Target: response regulator receiver domain protein from Bacteriovorax sp. BSW11_IV.

Target sequence: MRQGPALMKKIYFIERDRFLREFYEGFGKKYGVECYTDDSGIESTYIIKDMAPDVISLDVKTAIEVGLDEMMNVLNEEVISQIPVVLIQNPDEDLPEVLAKRAKKVLVRPLAIERLIDDLLE

Starting minibinder: MEKLTPKEALKEINKLSEEFDKGEIDPETAYRKINKLVFEIDDEEYFKKGVRLFNKFLKKVPKFKYQPIVLPDDQ

The predicted pose of the binder on its target:
Amino acid sequence: MRQGPALMKKIYFIERDRFLREFYEGFGKKYGVECYTDDSGIESTYIIKDMAPDVISLDVKTAIEVGLDEMMNVLNEEVISQIPVVLIQNPDEDLPEVLAKRAKKVLVRPLAIERLIDDLLE
Amino acid sequence: MEKLTPKEALKEINKLSEEFDKGEIDPETAYRKINKLVFEIDDEEYFKKGVRLFNKFLKKVPKFKYQPIVLPDDQ
């Protein structure tokens, strides 16, 4: 349970691939970052608002598979719309314009583990 | 608690990779076990070695094609 004055960075990963979610969870523990993983983001507005993450990391393939309209409803919710979004994309994927306009940055796999926190939060 | 030392973790990662090469475990099982071991390594030098072993495994499996992890000295 965390509280108090120390600022622990909080990252909310939306990622349908369970192996990548497990990777992100291990990553968070190793680097002392509070990481939450979610396989869809749908029906999660309550959780996202309660956690108040510093950034939402959104897998582009996940967003497409979930449904862009549904994903944008979550990302553009009144409170959540103020949270920066960083997209994570495979090299061969198309990037929907609606996602590109909402995100501050796009990261292309393979990811650099020692830069990942900075890439997400800067 | 059964936490492995960094050296023991690398040995186990190698063993899992060999079991996968022989067809004794499926790629999904190998992934989960290797991933856990790598992120439990408490020594930075050994952690980097673990990551390189993980990457070697990941490159063998088409479904993990884009998951290898870039390290700073891989230039």

All structures here were computed, so every effect on binding is a prediction, not a measurement.

## Round 1: P72D

The binder loop mutation P72D strengthened the modelled interaction and was kept. Proline had simply rested against target E114. Aspartate preserved that contact, added a backbone hydrogen bond to E114 and formed a salt bridge with target R115. These gains probably outweighed the repulsion between D72 and E114.

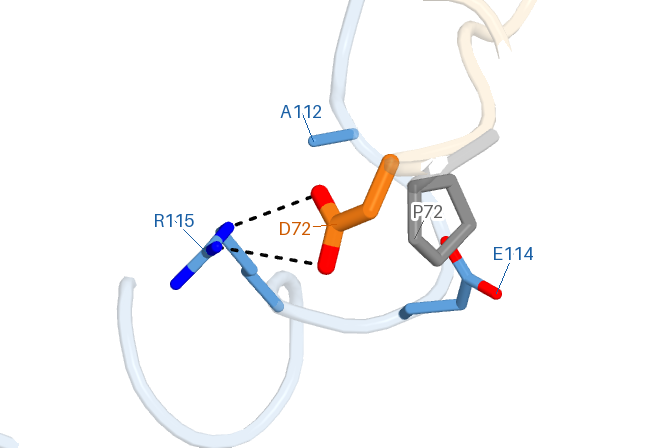
P72D beside target A112, E114 and R115, with the old side chain in gray, the new in orange and target residues in blue. Throughout, dashed lines are the polar contacts of just the one model drawn; only those that persist from model to model count as bonds in the text.

## Round 2: E28D and Y66N

Together, E28D in binder helix 2 and Y66N in the loop made the modelled interaction stronger, and both were carried forward. D28 stayed against target F19 and gained a salt bridge with R18. N66 still touched target N90 but gave up tyrosine's packing on P91 and hydrogen bond to D92. This round alone could not divide the credit.

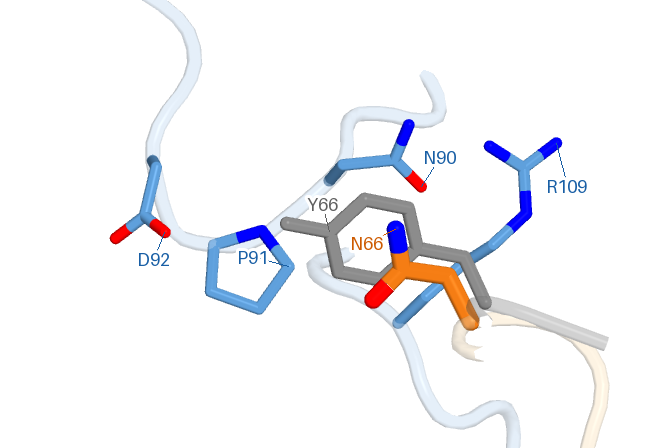
Y66N near target N90, P91, D92 and R109.

## Round 3: D72P

Restoring proline with D72P left the modelled interaction far weaker than in the best design so far. The hydrogen bond to target E114 and salt bridge with R115 disappeared, and proline found no lasting contact. This supported the reading of round 1, and D72 stayed.

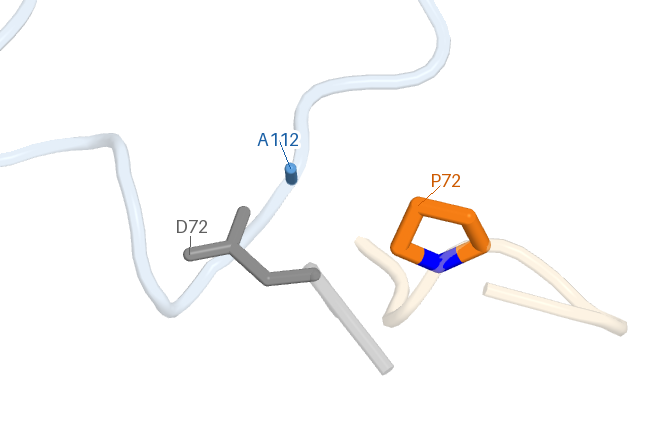
D72P near target A112, with the old binder superimposed on the new pose.

## Round 4: F47V

The modelled interaction weakened sharply with F47V in binder helix 3, so the mutation was dropped. Both side chains touched target K30, and binder Q67 even gained a hydrogen bond to target D17, leaving the loss unexplained by contacts. Valine, smaller and less suited to helices, may have supported this region poorly.

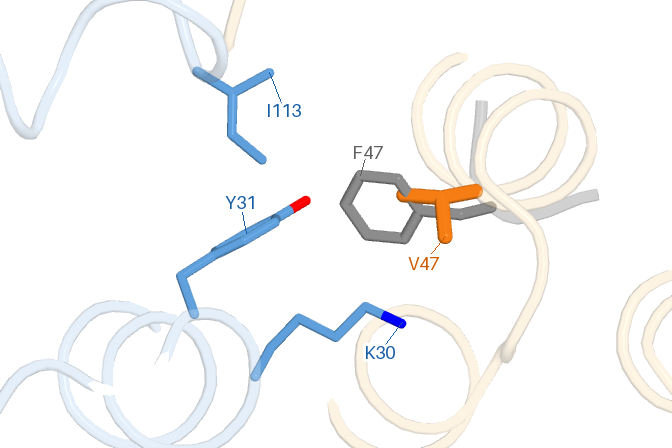
F47V with target K30, Y31 and I113.

## Round 5: L71F

L71F, in the binder loop, made the modelled interaction much weaker and was discarded. Leucine had only grazed target I113 and E114, whereas phenylalanine packed against both. The added contact did not explain the loss, though accommodating the ring may have strained the loop.

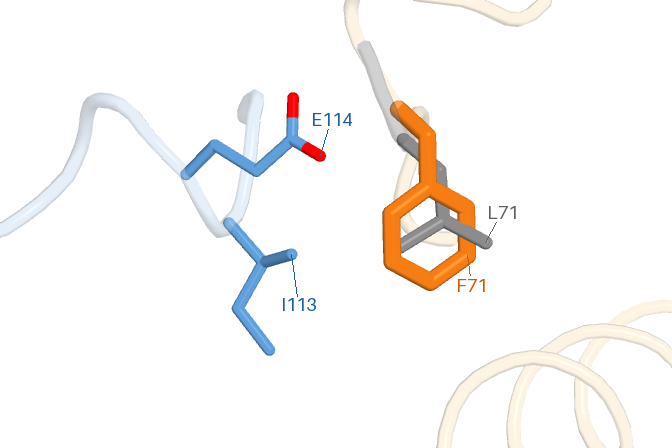
L71F beside target I113 and E114.

## Round 6: Y31H

With Y31H in binder helix 2, the modelled interaction was essentially unchanged, and tyrosine was retained. Histidine still lay against target F19 but lacked the hydrogen bond to its backbone, while binder R32 stopped packing against target F19 and E22. These lost contacts appeared dispensable here.

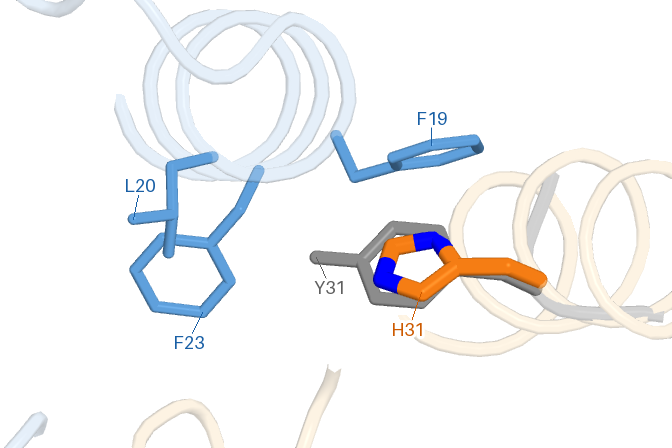
Binder Y31H with target F19, L20 and F23.

## Round 7: F39H and K48R

Pairing F39H in binder helix 2 with K48R in helix 3 greatly weakened the modelled interaction, and neither was kept. F39 had nestled among target F23, G26, F27, K30 and I113. Histidine hydrogen-bonded to the F23 backbone but lost K30 and I113. Since R48 preserved lysine's salt bridge with target E114, the smaller, more polar ring was the likelier cause, although it was not tested alone.

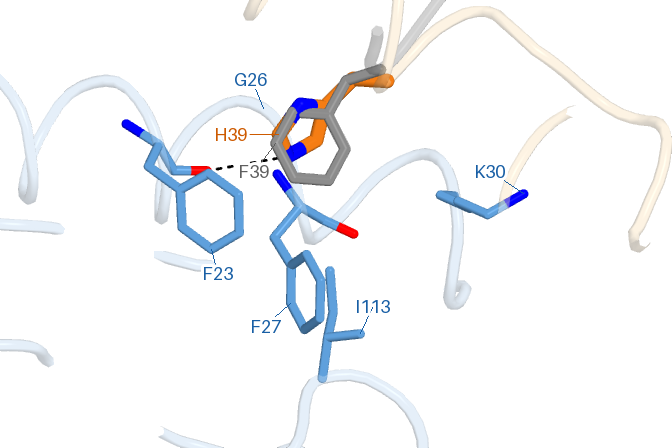
F39H among target F23, G26, F27, K30 and I113.

## Round 8: F39V and I69S

F39V in helix 2 and I69S in the loop gave a far weaker modelled interaction and were rejected. The binder could not be placed reliably, so its new contacts were unknown. Both original residues had touched target F23 and I113, suggesting that shrinking them together removed too much hydrophobic surface.

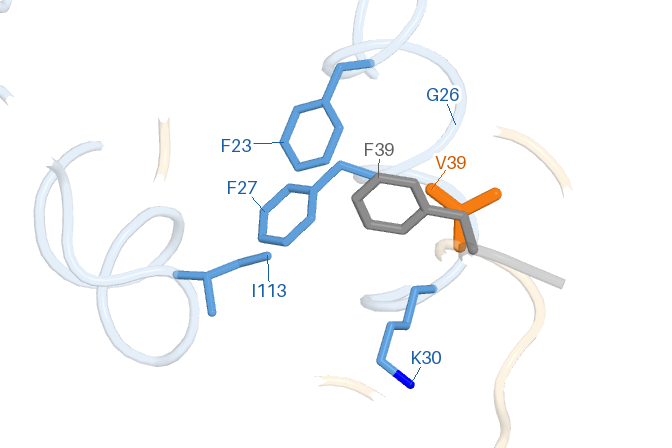
F39V with target F23, G26, F27, K30 and I113.

## Round 9: R32K and F39E

The modelled interaction became much weaker with R32K and F39E in helix 2, and both were set aside. K32 remained against target F19 but lost arginine's packing and salt bridge with E22. Of the target residues around F39, glutamate reached only G26, and binder K48 lost its salt bridge with target E114. A charge probably suited this nonpolar patch poorly, but either mutation could have contributed.

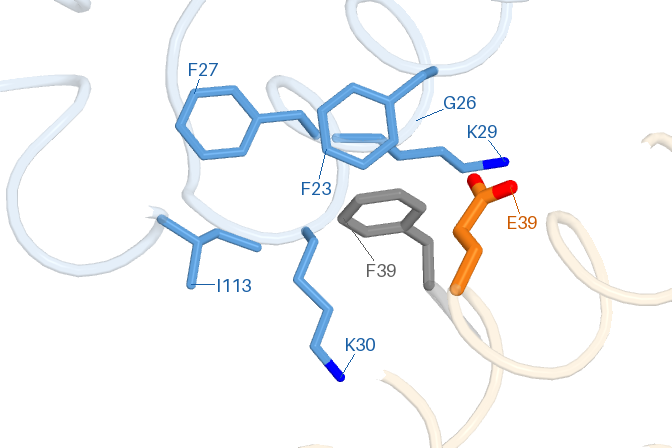
F39E near target F23, G26, F27, K29, K30 and I113.

## Round 10: F39W

Enlarging the binder's ring with F39W greatly weakened the modelled interaction, so phenylalanine stayed. Tryptophan touched the same target residues, F23, G26, F27, K30 and I113, and the contacts offered no explanation. Its bulk may have fitted the patch less well.

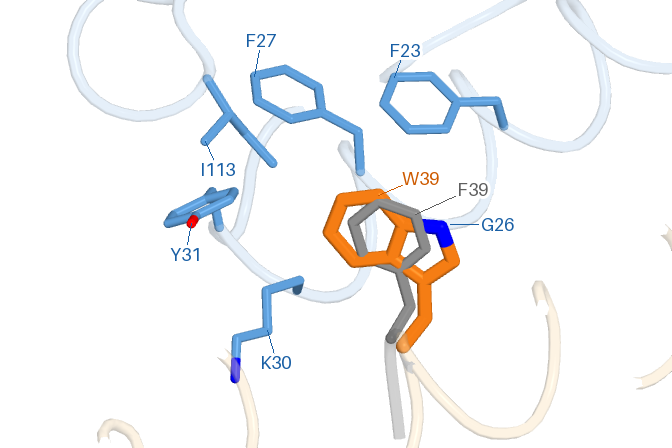
F39W among target F23, G26, F27, K30, Y31 and I113.

## Round 11: I69L

The loop mutation I69L gave a stronger modelled interaction and became part of the best design so far. Leucine, like isoleucine, packed against target F23 and I113. With the partners unchanged, a plausible inference was that different branching let an equally hydrophobic side chain sit more comfortably.

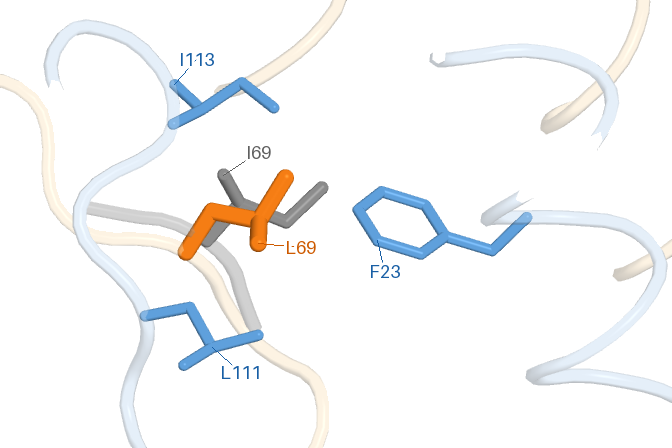
I69L beside target F23, L111 and I113.

## Round 12: N66Y

Returning tyrosine to the loop with N66Y made the modelled interaction far weaker, and N66 was retained. Asparagine had touched only target N90, while tyrosine also reached P91 and R109 and hydrogen-bonded to D92. The extra contacts did not account for the result, but this isolated reversal suggested that Y66N had helped in round 2.

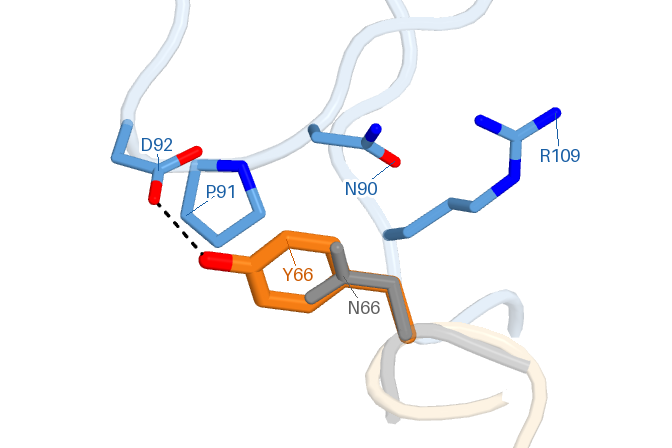
N66Y near target N90, P91, D92 and R109.

## Round 13: F39Y

A much weaker modelled interaction followed F39Y, which was not adopted. Tyrosine kept target F23, G26, F27 and K30 but lost I113, and binder N35 lost its hydrogen bond to the target E22 backbone. Accommodating the polar hydroxyl may have shifted helix 2.

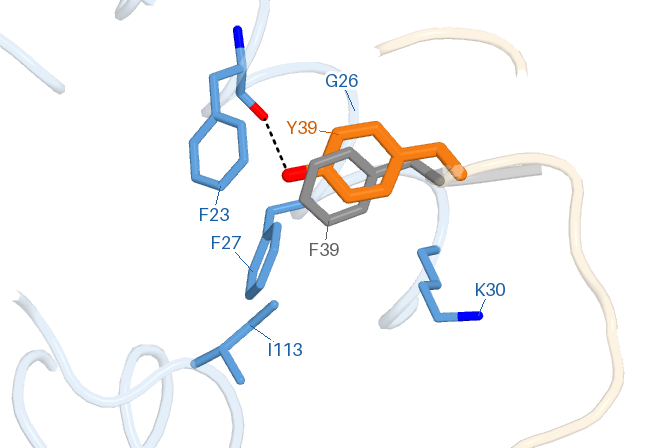
F39Y among target F23, G26, F27, K30 and I113.

## Round 14: L71F

Repeated with L69 in place, L71F again weakened the modelled interaction greatly and was dropped. Leucine had rested against target E114, and phenylalanine added I113. This time binder F39 lost its contact with I113, hinting that the rings competed for space, although that loss had not appeared in round 5.

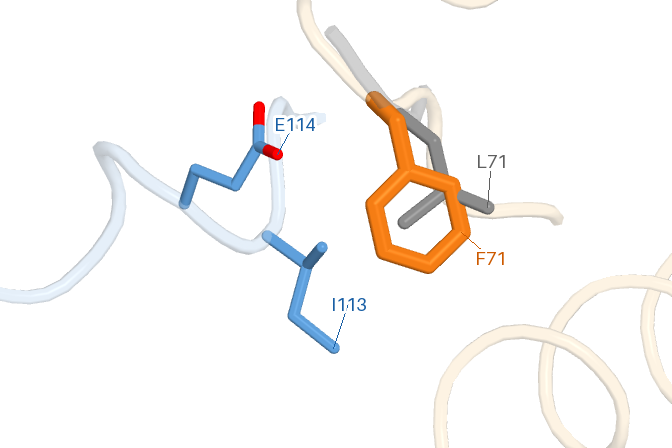
L71F next to target I113 and E114.

## Round 15: F47Q

F47Q in helix 3 left the modelled interaction far weaker and was rejected. Phenylalanine had lain against target K30, but the mutant gave no trustworthy bound arrangement to compare. Together with F47V, this suggested a need for a large hydrophobic side chain.

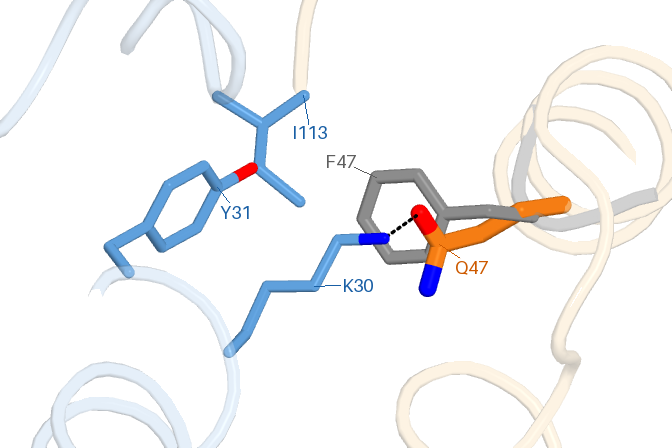
F47Q with target K30, Y31 and I113.

## Round 16: N35F

The modelled interaction weakened steeply with N35F in helix 2, so asparagine stayed. The ring met target F23 but sacrificed the hydrogen bond to the E22 backbone. Binder R32 and F39 also lost their packing on target E22 and G26, respectively, so the added bulk probably disturbed its neighbors.

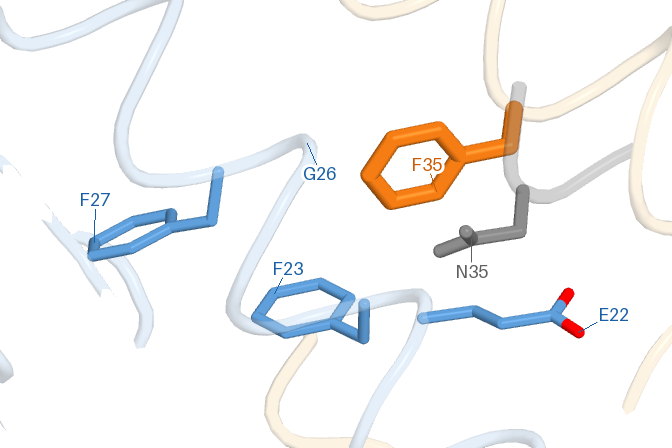
N35F near target E22, F23, G26 and F27.

## Round 17: Y31Q and L69M

Combining Y31Q in binder helix 2 with L69M in the loop made the modelled interaction much weaker, and neither was kept. Q31 touched target F19 without tyrosine's hydrogen bond, while M69 kept target F23 and I113 and added L111. Binder D28 lost its salt bridge with target R18, and binder I41 its backbone hydrogen bond to target K30. Because Y31H had tolerated losing the bond to F19, the missing ring or the flexible methionine seemed likelier causes, but they could not be separated.

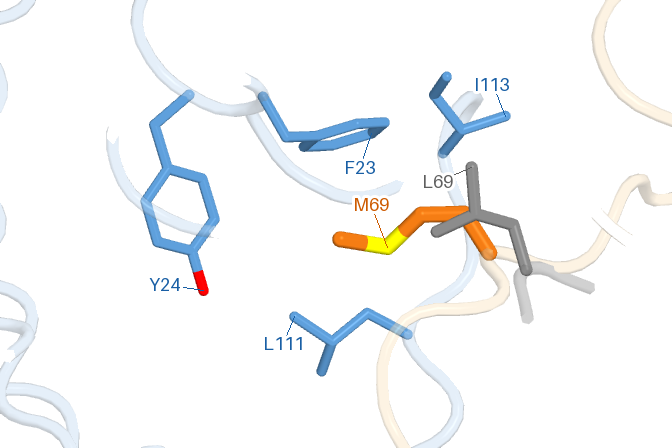
L69M beside target F23, Y24, L111 and I113.

## The resulting design

The best design overall came from round 11 and carried E28D, Y66N, I69L and P72D. Its modelled interaction was far stronger than that of the starting binder, and its interface was predicted with confidence.

Final sequence: MEKLTPKEALKEINKLSEEFDKGEIDPDTAYRKINKLVFEIDDEEYFKKGVRLFNKFLKKVPKFKNQPLVLDDDQ

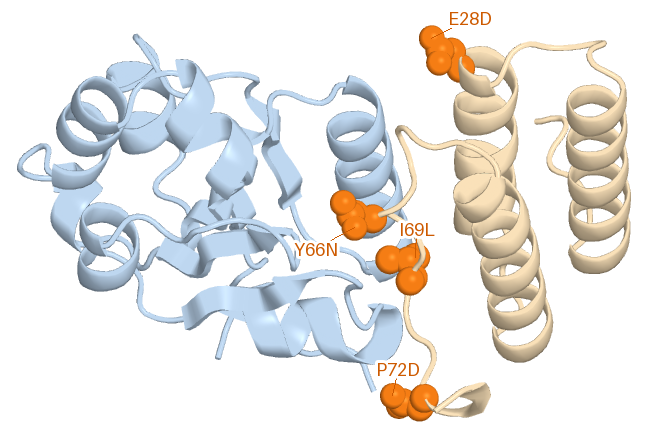
The final complex, with the target in pale blue, the binder in pale orange and side chains changed from the start as orange spheres.

## What the target favored

The predictions favored closely fitted hydrophobic side chains around target F23 and I113: phenylalanine at binder position 39 and leucine at 69. Phenylalanine was also preferred at binder position 47, against target K30. At binder position 31, either tyrosine or histidine served against target F19.

Polar contacts surrounded this packing. The models preferred aspartate at binder position 72, reaching target E114 and R115, asparagine at 35 for the target E22 backbone, and asparagine over tyrosine at 66, beside target N90. The best design also held salt bridges from binder D28 and K48 to target R18 and E114, respectively, and backbone hydrogen bonds from binder V70 to target L111 and I113, though their individual value was untested.

The predictions argued against polar, charged or differently sized replacements for binder F39, smaller residues at 47, proline at 72, and aromatic rings at 35, 66 or 71. Fit appeared to matter more than added contact, since side chains that reached more of the target often weakened the modelled interaction.